Interviewer: How does a small helical protein grip a surface where greasy side chains lie among acids and lysines? That is the problem at this site on isoform 6 of RNA-binding protein 26.

The target sequence is: MVSKMIIENFEALKSWLSKTLEPICDADPSALAKYVLALVKKDKSEKELKALCIDQLDVFLQKETQIFVEKLFDAVNTKSYLPPPEQPSSGSLKVEFFPHQEKDIKKEEVTICVNTLQVI

The starting minibinder is: GRERRERRKKIMERAMKYLERISDREISEEQIFFVIAAFKFFKYSGDEKAIKLIRRVFDNNREYFEEILSD

The two are predicted to dock like this:
């Protein structure tokens, strides 16, 4: 078996990341979740990705980094980041307002940053 | 309180050092998201040095960011 990670649902993983990060970081959980996704998408072995995540996420997560990275790789390998099969559709929750394309998410984030930089 | 302020200060210091390391070279795709997360963290602090570093990263990778924006 090649020791590559397989991520079946990037939106589910992003949601799991945001929830898991919120209690342990002072940075924006949504922004940090997107950074983690970009790290684990790299074409590297699981061992290399784990080491990369520990090294890179230390900036924001500090002493929580190793525990978080172990949780992340366990969640991906056991697929526990995936939502339950049944989900209520009621309420004000907008599950996916925009397309699920990675390019759209990247473009949106860069656009916000560039526009904010011009003002400040 | 004070513990959160010291933690945020340490995050700011480490993020600044990372931005300095990458500010004069081409960045990878994942580093774009690092810069965005760092920017969101710094914009509320008003740290002018950090904002200048972020601008330098964008300027040194202008073609890459313009390609992203054009799609």
């Amino acid at each position: 078996m090649v020791s590559k990670m397989i991520i079946e649902n990037f939106e589910a993983l992003k949601s799991w990341l945001s929830k898991t990060l919120e209690p342990i970081c002072d940075a924006d959980p949504s922004a940090l979740a997107k950074y983690v996704l970009a790290l684990v998408k790299k074409d590297k072995s699981e061992k290399e990705l784990k080491a990369l995540c520990i090294d890179q996420l230390d900036v924001f997560l500090q002493k929580e980094t190793q525990i978080f990275v172990e949780k992340l790789f366990d969640a991906v390998n056991t697929k526990s980041y995936l939502p339950p099969p049944e989900q209520p559709s009621s309420g004000s929750l907008k599950v996916e307002f925009f397309p699920h394309q990675e390019k759209d998410i990247k473009k949106e984030e860069v656009t916000i940053c560039v526009n904010t930089l011009q003002v400040i | 309180g004070r513990e959160r302020r010291e933690r945020r200060k340490k995050i700011m210091e480490r993020a600044m050092k990372y931005l300095e390391r990458i500010s004069d070279r081409e960045i990878s795709e994942e580093q774009i998201f690092f810069v965005i997360a760092a920017f969101k963290f710094f914009k509320y602090s008003g740290d002018e040095k950090a904002i200048k570093l972020i601008r330098r990263v964008f300027d040194n990778n202008r073609e890459y960011f313009e390609e992203i924006l054009s799609d």

Designer: It has to cover the nonpolar patches while giving nearby charges suitable partners. This binder uses three helices, with the second lying across the middle of the site. All structures here are models, so every effect on binding is a prediction, not a measurement.

Interviewer: Each trial modifies the running best, initially that starting design. What does E30->A do in the binder's second helix?

Designer: It is predicted to diminish binding. The glutamate rests against target A38, L39 and K42, forming a salt bridge with the lysine. Alanine still meets the nonpolar pair but loses K42, which probably explains the cost.

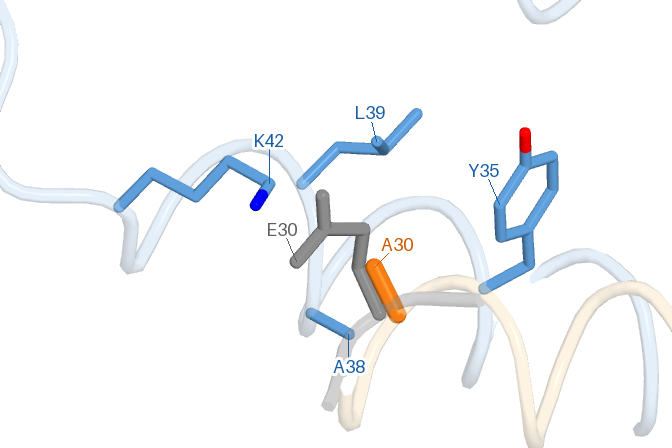
E30->A near target Y35, A38, L39 and K42, with the old side chain gray, the new one orange and target residues blue. Throughout, dashed lines are the polar contacts of just the one model drawn; the text counts only contacts that most of the models share.

Interviewer: What about R7->V in the first helix with K40->N in the second?

Designer: Together they come out far behind in the prediction, with no reliable placement on the target. Binder R7 pairs with target D26, and binder K40 with target D28 and E109. Both replacements remove positive charge facing acids, though I can't apportion the damage.

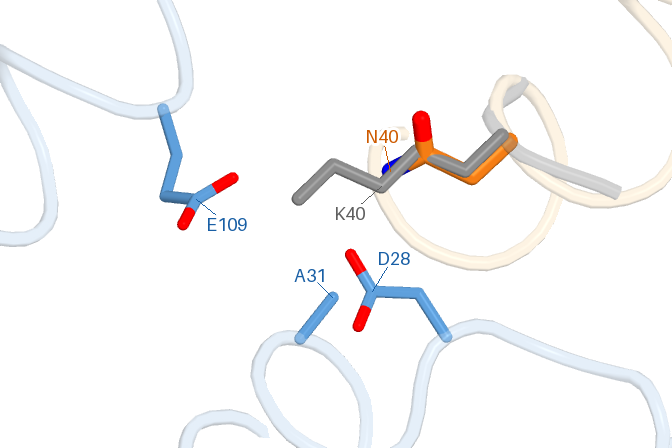
K40->N beside target D28, A31 and E109.

Interviewer: And R7->K, with S70->V at the end of the third helix?

Designer: That pair is predicted to diminish binding. Lysine keeps the charge but trades the salt bridge to target D26 for a hydrogen bond to the backbone of target I24. Position 70 only grazes target K107 either way. Arginine's longer, forked side chain may suit the acid better, but neither swap is tested alone.

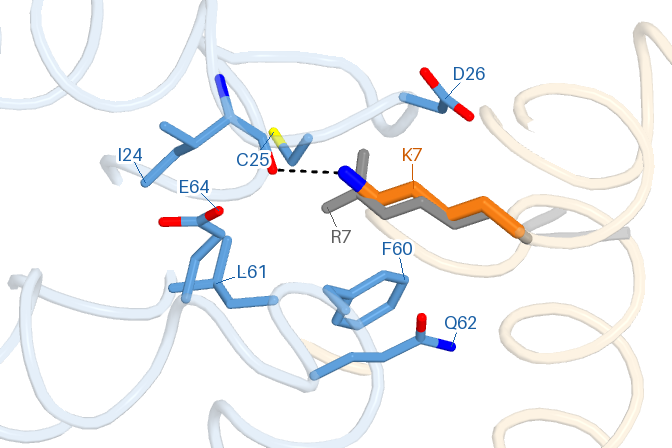
R7->K with surrounding target residues, including I24, D26 and Q62.

Interviewer: How do I11->V in the first helix and F41->Y in the second fare?

Designer: They fall far behind in the prediction. Valine retains isoleucine's contact with target F60 and adds target Q62, while tyrosine lies against target D26 and A27 as phenylalanine does. Binder R8 stops resting on target D26, but these modest shifts don't explain so large a drop.

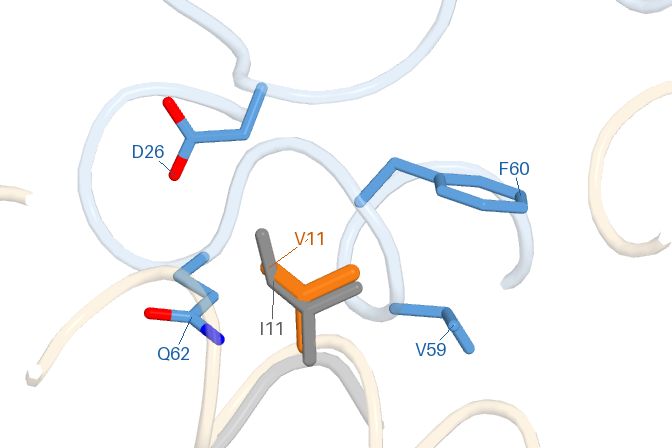
I11->V near target D26, V59, F60 and Q62.

Interviewer: Back at binder position 30, what happens with E30->Q?

Designer: Glutamine comes out behind in the prediction. It still touches target L39 and K42, but loses target A38 and the salt bridge. Since alanine and this near match in shape both trail glutamate, I infer that the negative charge matters.

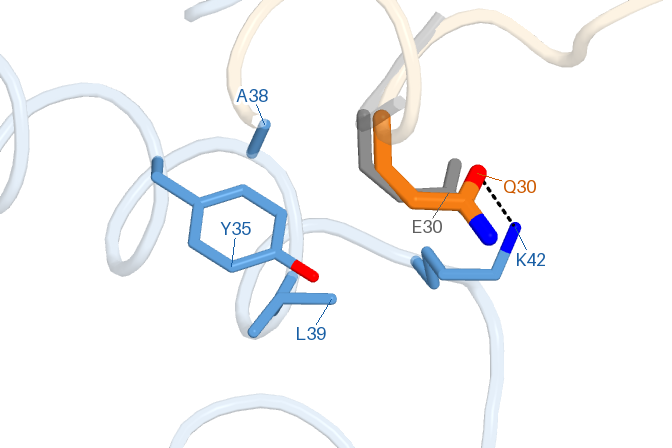
E30->Q beside target Y35, A38, L39 and K42.

Interviewer: Take E29->K and F33->L, both in the second helix.

Designer: The combination is predicted to diminish binding sharply, and the model cannot settle on a complex. Binder E29 sits near target E102 and pairs with target K106, so reversing its charge could exchange one repulsion for another. Leucine also removes a ring that lies against target K34, Y35, A38 and K106. Either swap could be responsible.

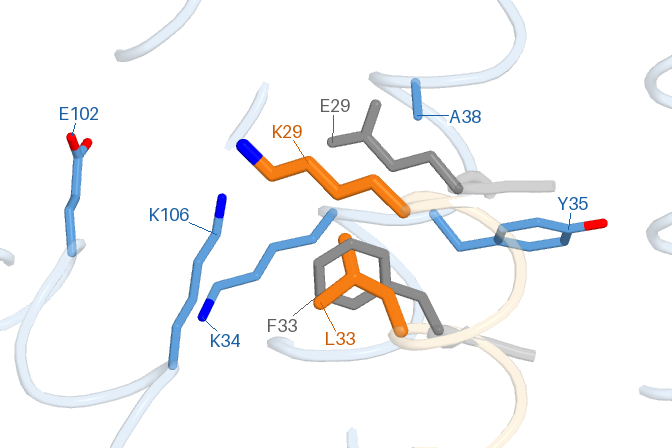
F33->L and E29->K near target K34, Y35, A38, E102 and K106.

Interviewer: What does F33->D do by itself?

Designer: It lands far behind in the prediction, without a trustworthy bound arrangement. The nearby target lysines might seem to invite an acid, but aspartate is short and costly to strip of water. It probably cannot replace a broad ring covering target Y35, A38 and the lysines' hydrocarbon stems.

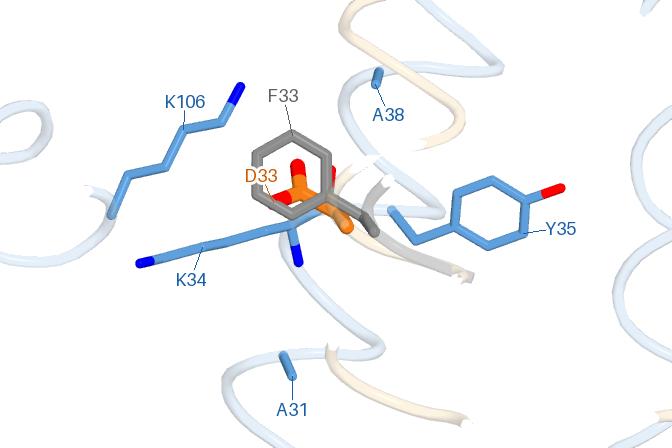
F33->D among target A31, K34, Y35, A38 and K106.

Interviewer: And the binder's own A38->L, on the same helix?

Designer: A large loss of binding is predicted. The alanine only brushes target F60, and with leucine no dependable complex emerges. There may be too little room, either against the target or within the binder's fold.

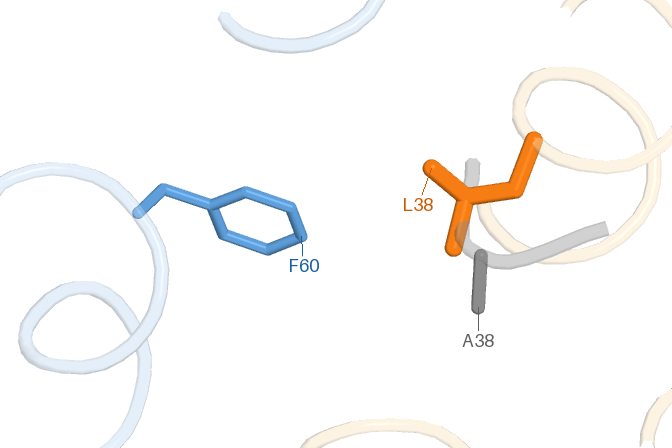
A38->L next to target F60.

Interviewer: What about E26->P, in the loop before the second helix, with D71->Q at the binder's tail?

Designer: These are predicted to boost binding, and both enter the running best. Position 26 makes no lasting target contact before or after. Glutamine keeps the backbone hydrogen bond to target K107 and adds contact with target K103. That may help, as may proline stiffening the loop, but the credit can't be divided.

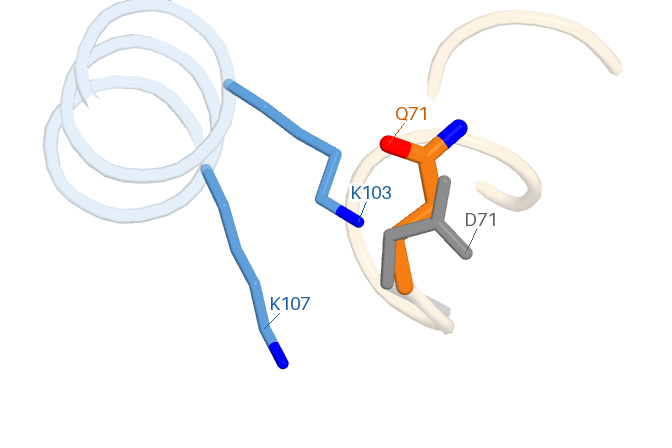
D71->Q beside target K103 and K107.

Interviewer: From that design, how does R8->E in the first helix fare?

Designer: It is predicted to diminish binding severely, leaving the binder's placement uncertain. The arginine rests on target D26 and hydrogen-bonds to its backbone. Glutamate would put negative charge beside that acid, so repulsion is a likely contributor.

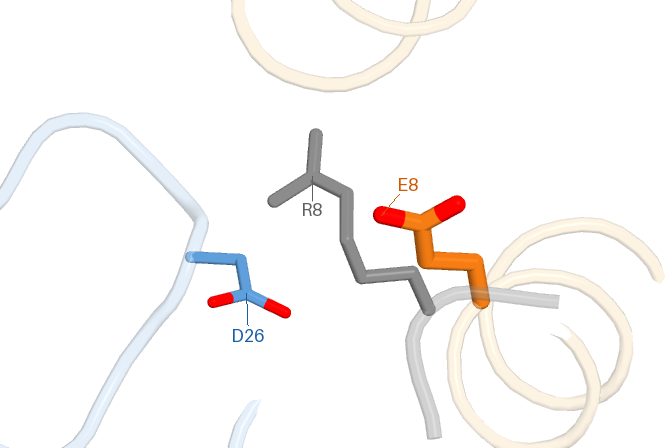
R8->E beside target D26.

Interviewer: What about A37->V, midway along the second helix?

Designer: Valine comes out ahead in the prediction and joins the running best. It keeps alanine's contacts with target A31 and F60 and reaches target L32, suggesting that it fills spare nonpolar space. Binder E30 also gains contact with target Y35, and binder R55 settles against target I120. The gain comes despite binder R8 losing its hydrogen bond and binder E29 and I32 letting go of target K106.

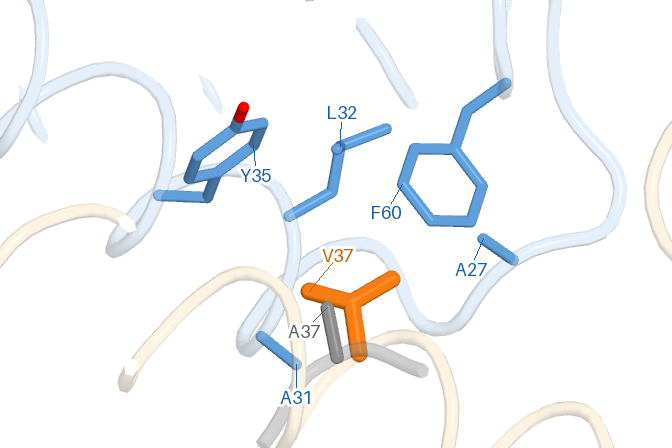
A37->V among target A27, A31, L32, Y35 and F60.

Interviewer: And K9->R in the first helix with I51->L in the third?

Designer: The pair is predicted to diminish binding. Neither residue at position 9 engages the target consistently. Isoleucine sits against target I120, whereas leucine merely skims target L117, and binder R55 stops leaning on I120 too. A looser fit there could outweigh contacts regained at target K106 and E109, though the swaps aren't separated.

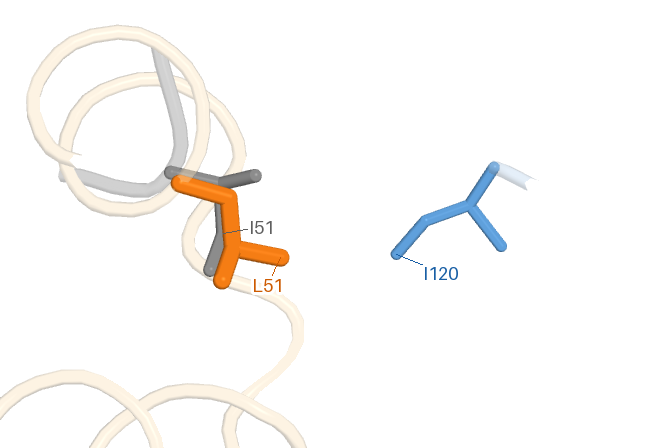
I51->L near target I120.

Interviewer: What does E29->P do near the start of the second helix?

Designer: It comes out behind in the prediction. The glutamate has no stable target contact in this running best, and proline hardly reaches target K106. Some contacts appear elsewhere, but binder E30 slips off target Y35 and L39, and binder R55 no longer leans on target I120. Proline's constrained backbone may shift how the helix sits.

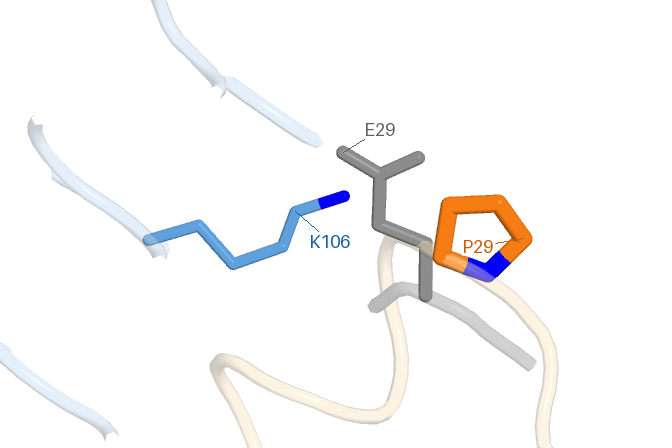
E29->P near target K106.

Interviewer: How about E66->N in the third helix?

Designer: That swap is predicted to diminish binding. Glutamate lightly touches target V114 and Q118, and asparagine makes no persistent contact. So small a difference explains little, although asparagine is generally less favorable in a helix.

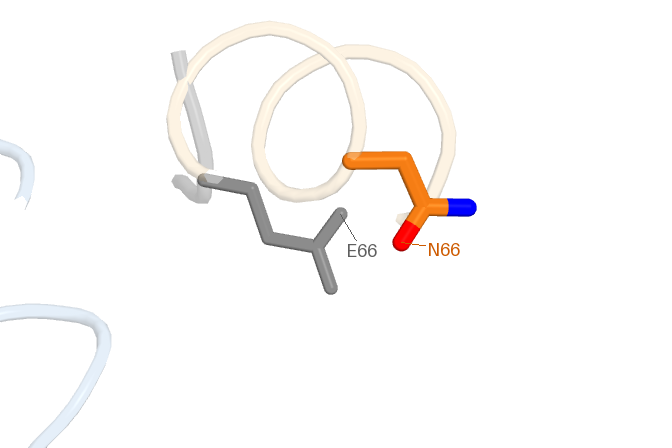
E66->N, with the old binder laid onto the new pose and no target residue close enough to draw.

Interviewer: And R62->M, a turn earlier?

Designer: Methionine also comes out behind in the prediction. It loses arginine's glancing contact with target Q118. Binder E30 leaves target Y35 and binder R55 loosens against target I120, while contacts return at target K106 and E109. The effect may be indirect, since position 62 contributes so little contact itself.

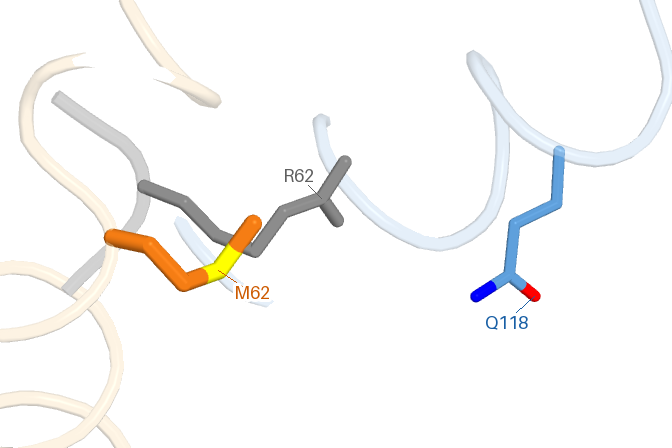
R62->M near target Q118.

Interviewer: What happens with F33->Y plus S45->D, in the loop after the second helix?

Designer: Together they are predicted to diminish binding. Tyrosine covers target K34, Y35 and A38 just as phenylalanine does, and position 45 has no regular target partner in either form. Binder K40 loses its salt bridge to target E109, which may matter, but I can't assign that to either swap.

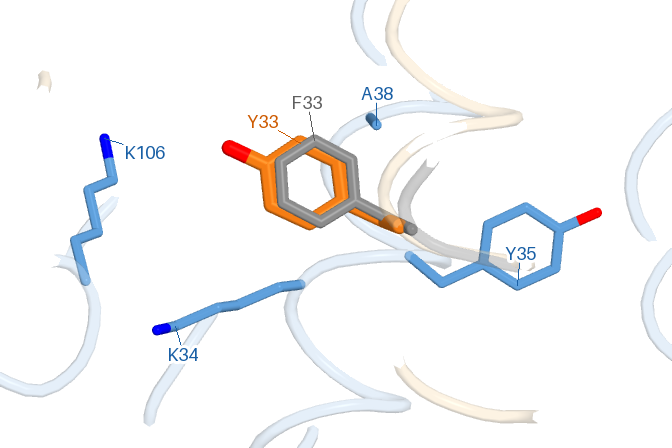
F33->Y beside target K34, Y35, A38 and K106.

Interviewer: What about K40->F alone?

Designer: Phenylalanine comes out behind in the prediction. It gives up the salt bridges to target D28 and E109 and scarcely touches D28. Binder R7 gains hydrogen bonds to the target backbone, but binder Y18 loses its bond to target Q56. These acids appear to want a positive partner more than a nonpolar ring.

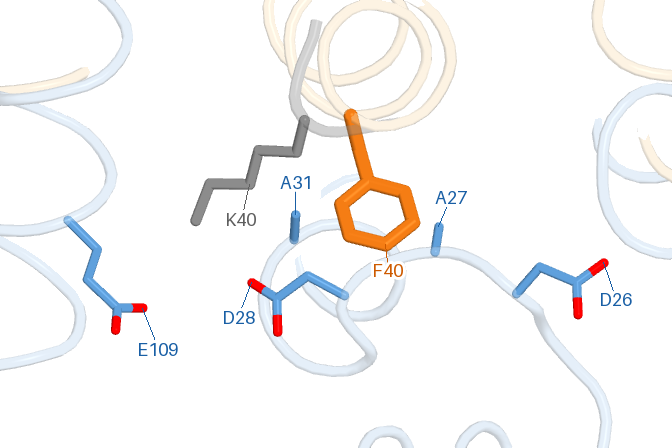
K40->F near target D26, A27, D28, A31 and E109.

Interviewer: And I32->A with F33->Y, neighbors in the second helix?

Designer: They are predicted to diminish binding greatly. Position 32 has no sustained target contact before or after, and tyrosine keeps the ring's partners. Yet binder E30, F58 and L69 lose target Y35, V114 and V110, respectively. Perhaps isoleucine supports the binder's fold, but tyrosine appears in both unfavorable pairs and may share the blame.

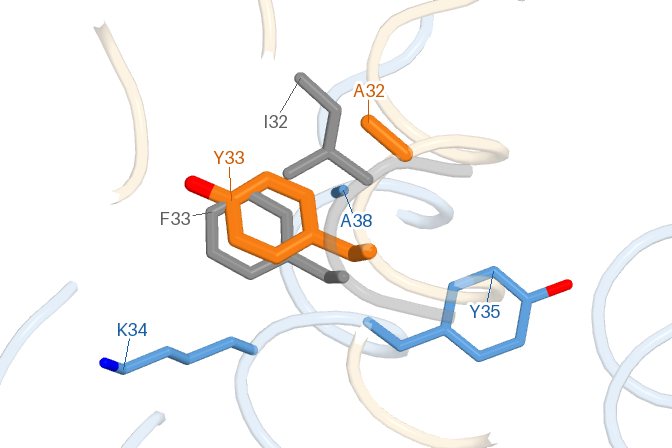
F33->Y and I32->A, with target K34, Y35 and A38.

Interviewer: Which design is best overall?

Designer: The one carrying E26->P, D71->Q and A37->V. It comes out far ahead of the start in the prediction, with a confidently modeled interface, although the contacts made by binder Q71 no longer stand out in it.

Its sequence is: GRERRERRKKIMERAMKYLERISDRPISEEQIFFVIVAFKFFKYSGDEKAIKLIRRVFDNNREYFEEILSQ

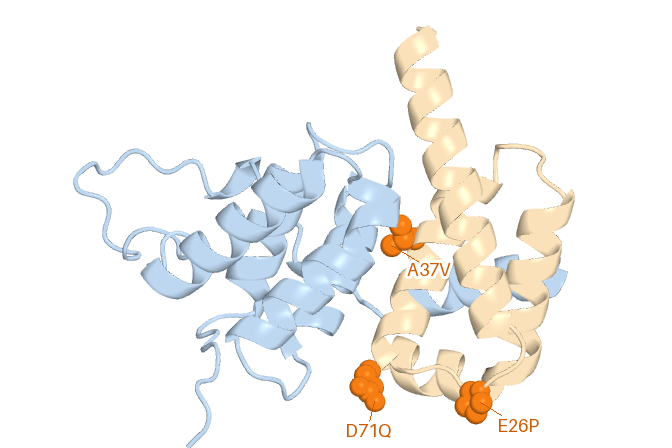
The whole final complex, with the target pale blue, the binder pale orange and side chains that differ from the start as orange spheres.

Interviewer: What does this target want from a binder?

Designer: The predictions favor a closely fitted nonpolar center with matching charges around it. Binder F33 and F34 supply rings against target Y35, while binder I11, F34 and V37 gather around target F60. Valine is favored over alanine at 37, but neighboring 38 does better as alanine than as leucine. Binder F39, I51, F58 and L69 form another nonpolar patch along the target stretch from V110 to I120, though several of those positions are never varied.

Around that center, the models favor binder arginines at 4, 7 and 8 facing target D26, lysine at 40 pairing with target D28 and E109, and glutamate at 30 facing target K42. Binder R14 adds a salt bridge to target D58. The predictions argue against neutralizing or reversing the charges tested here, putting an acid in place of the ring at 33, or assuming that a residue with little target contact is free to change.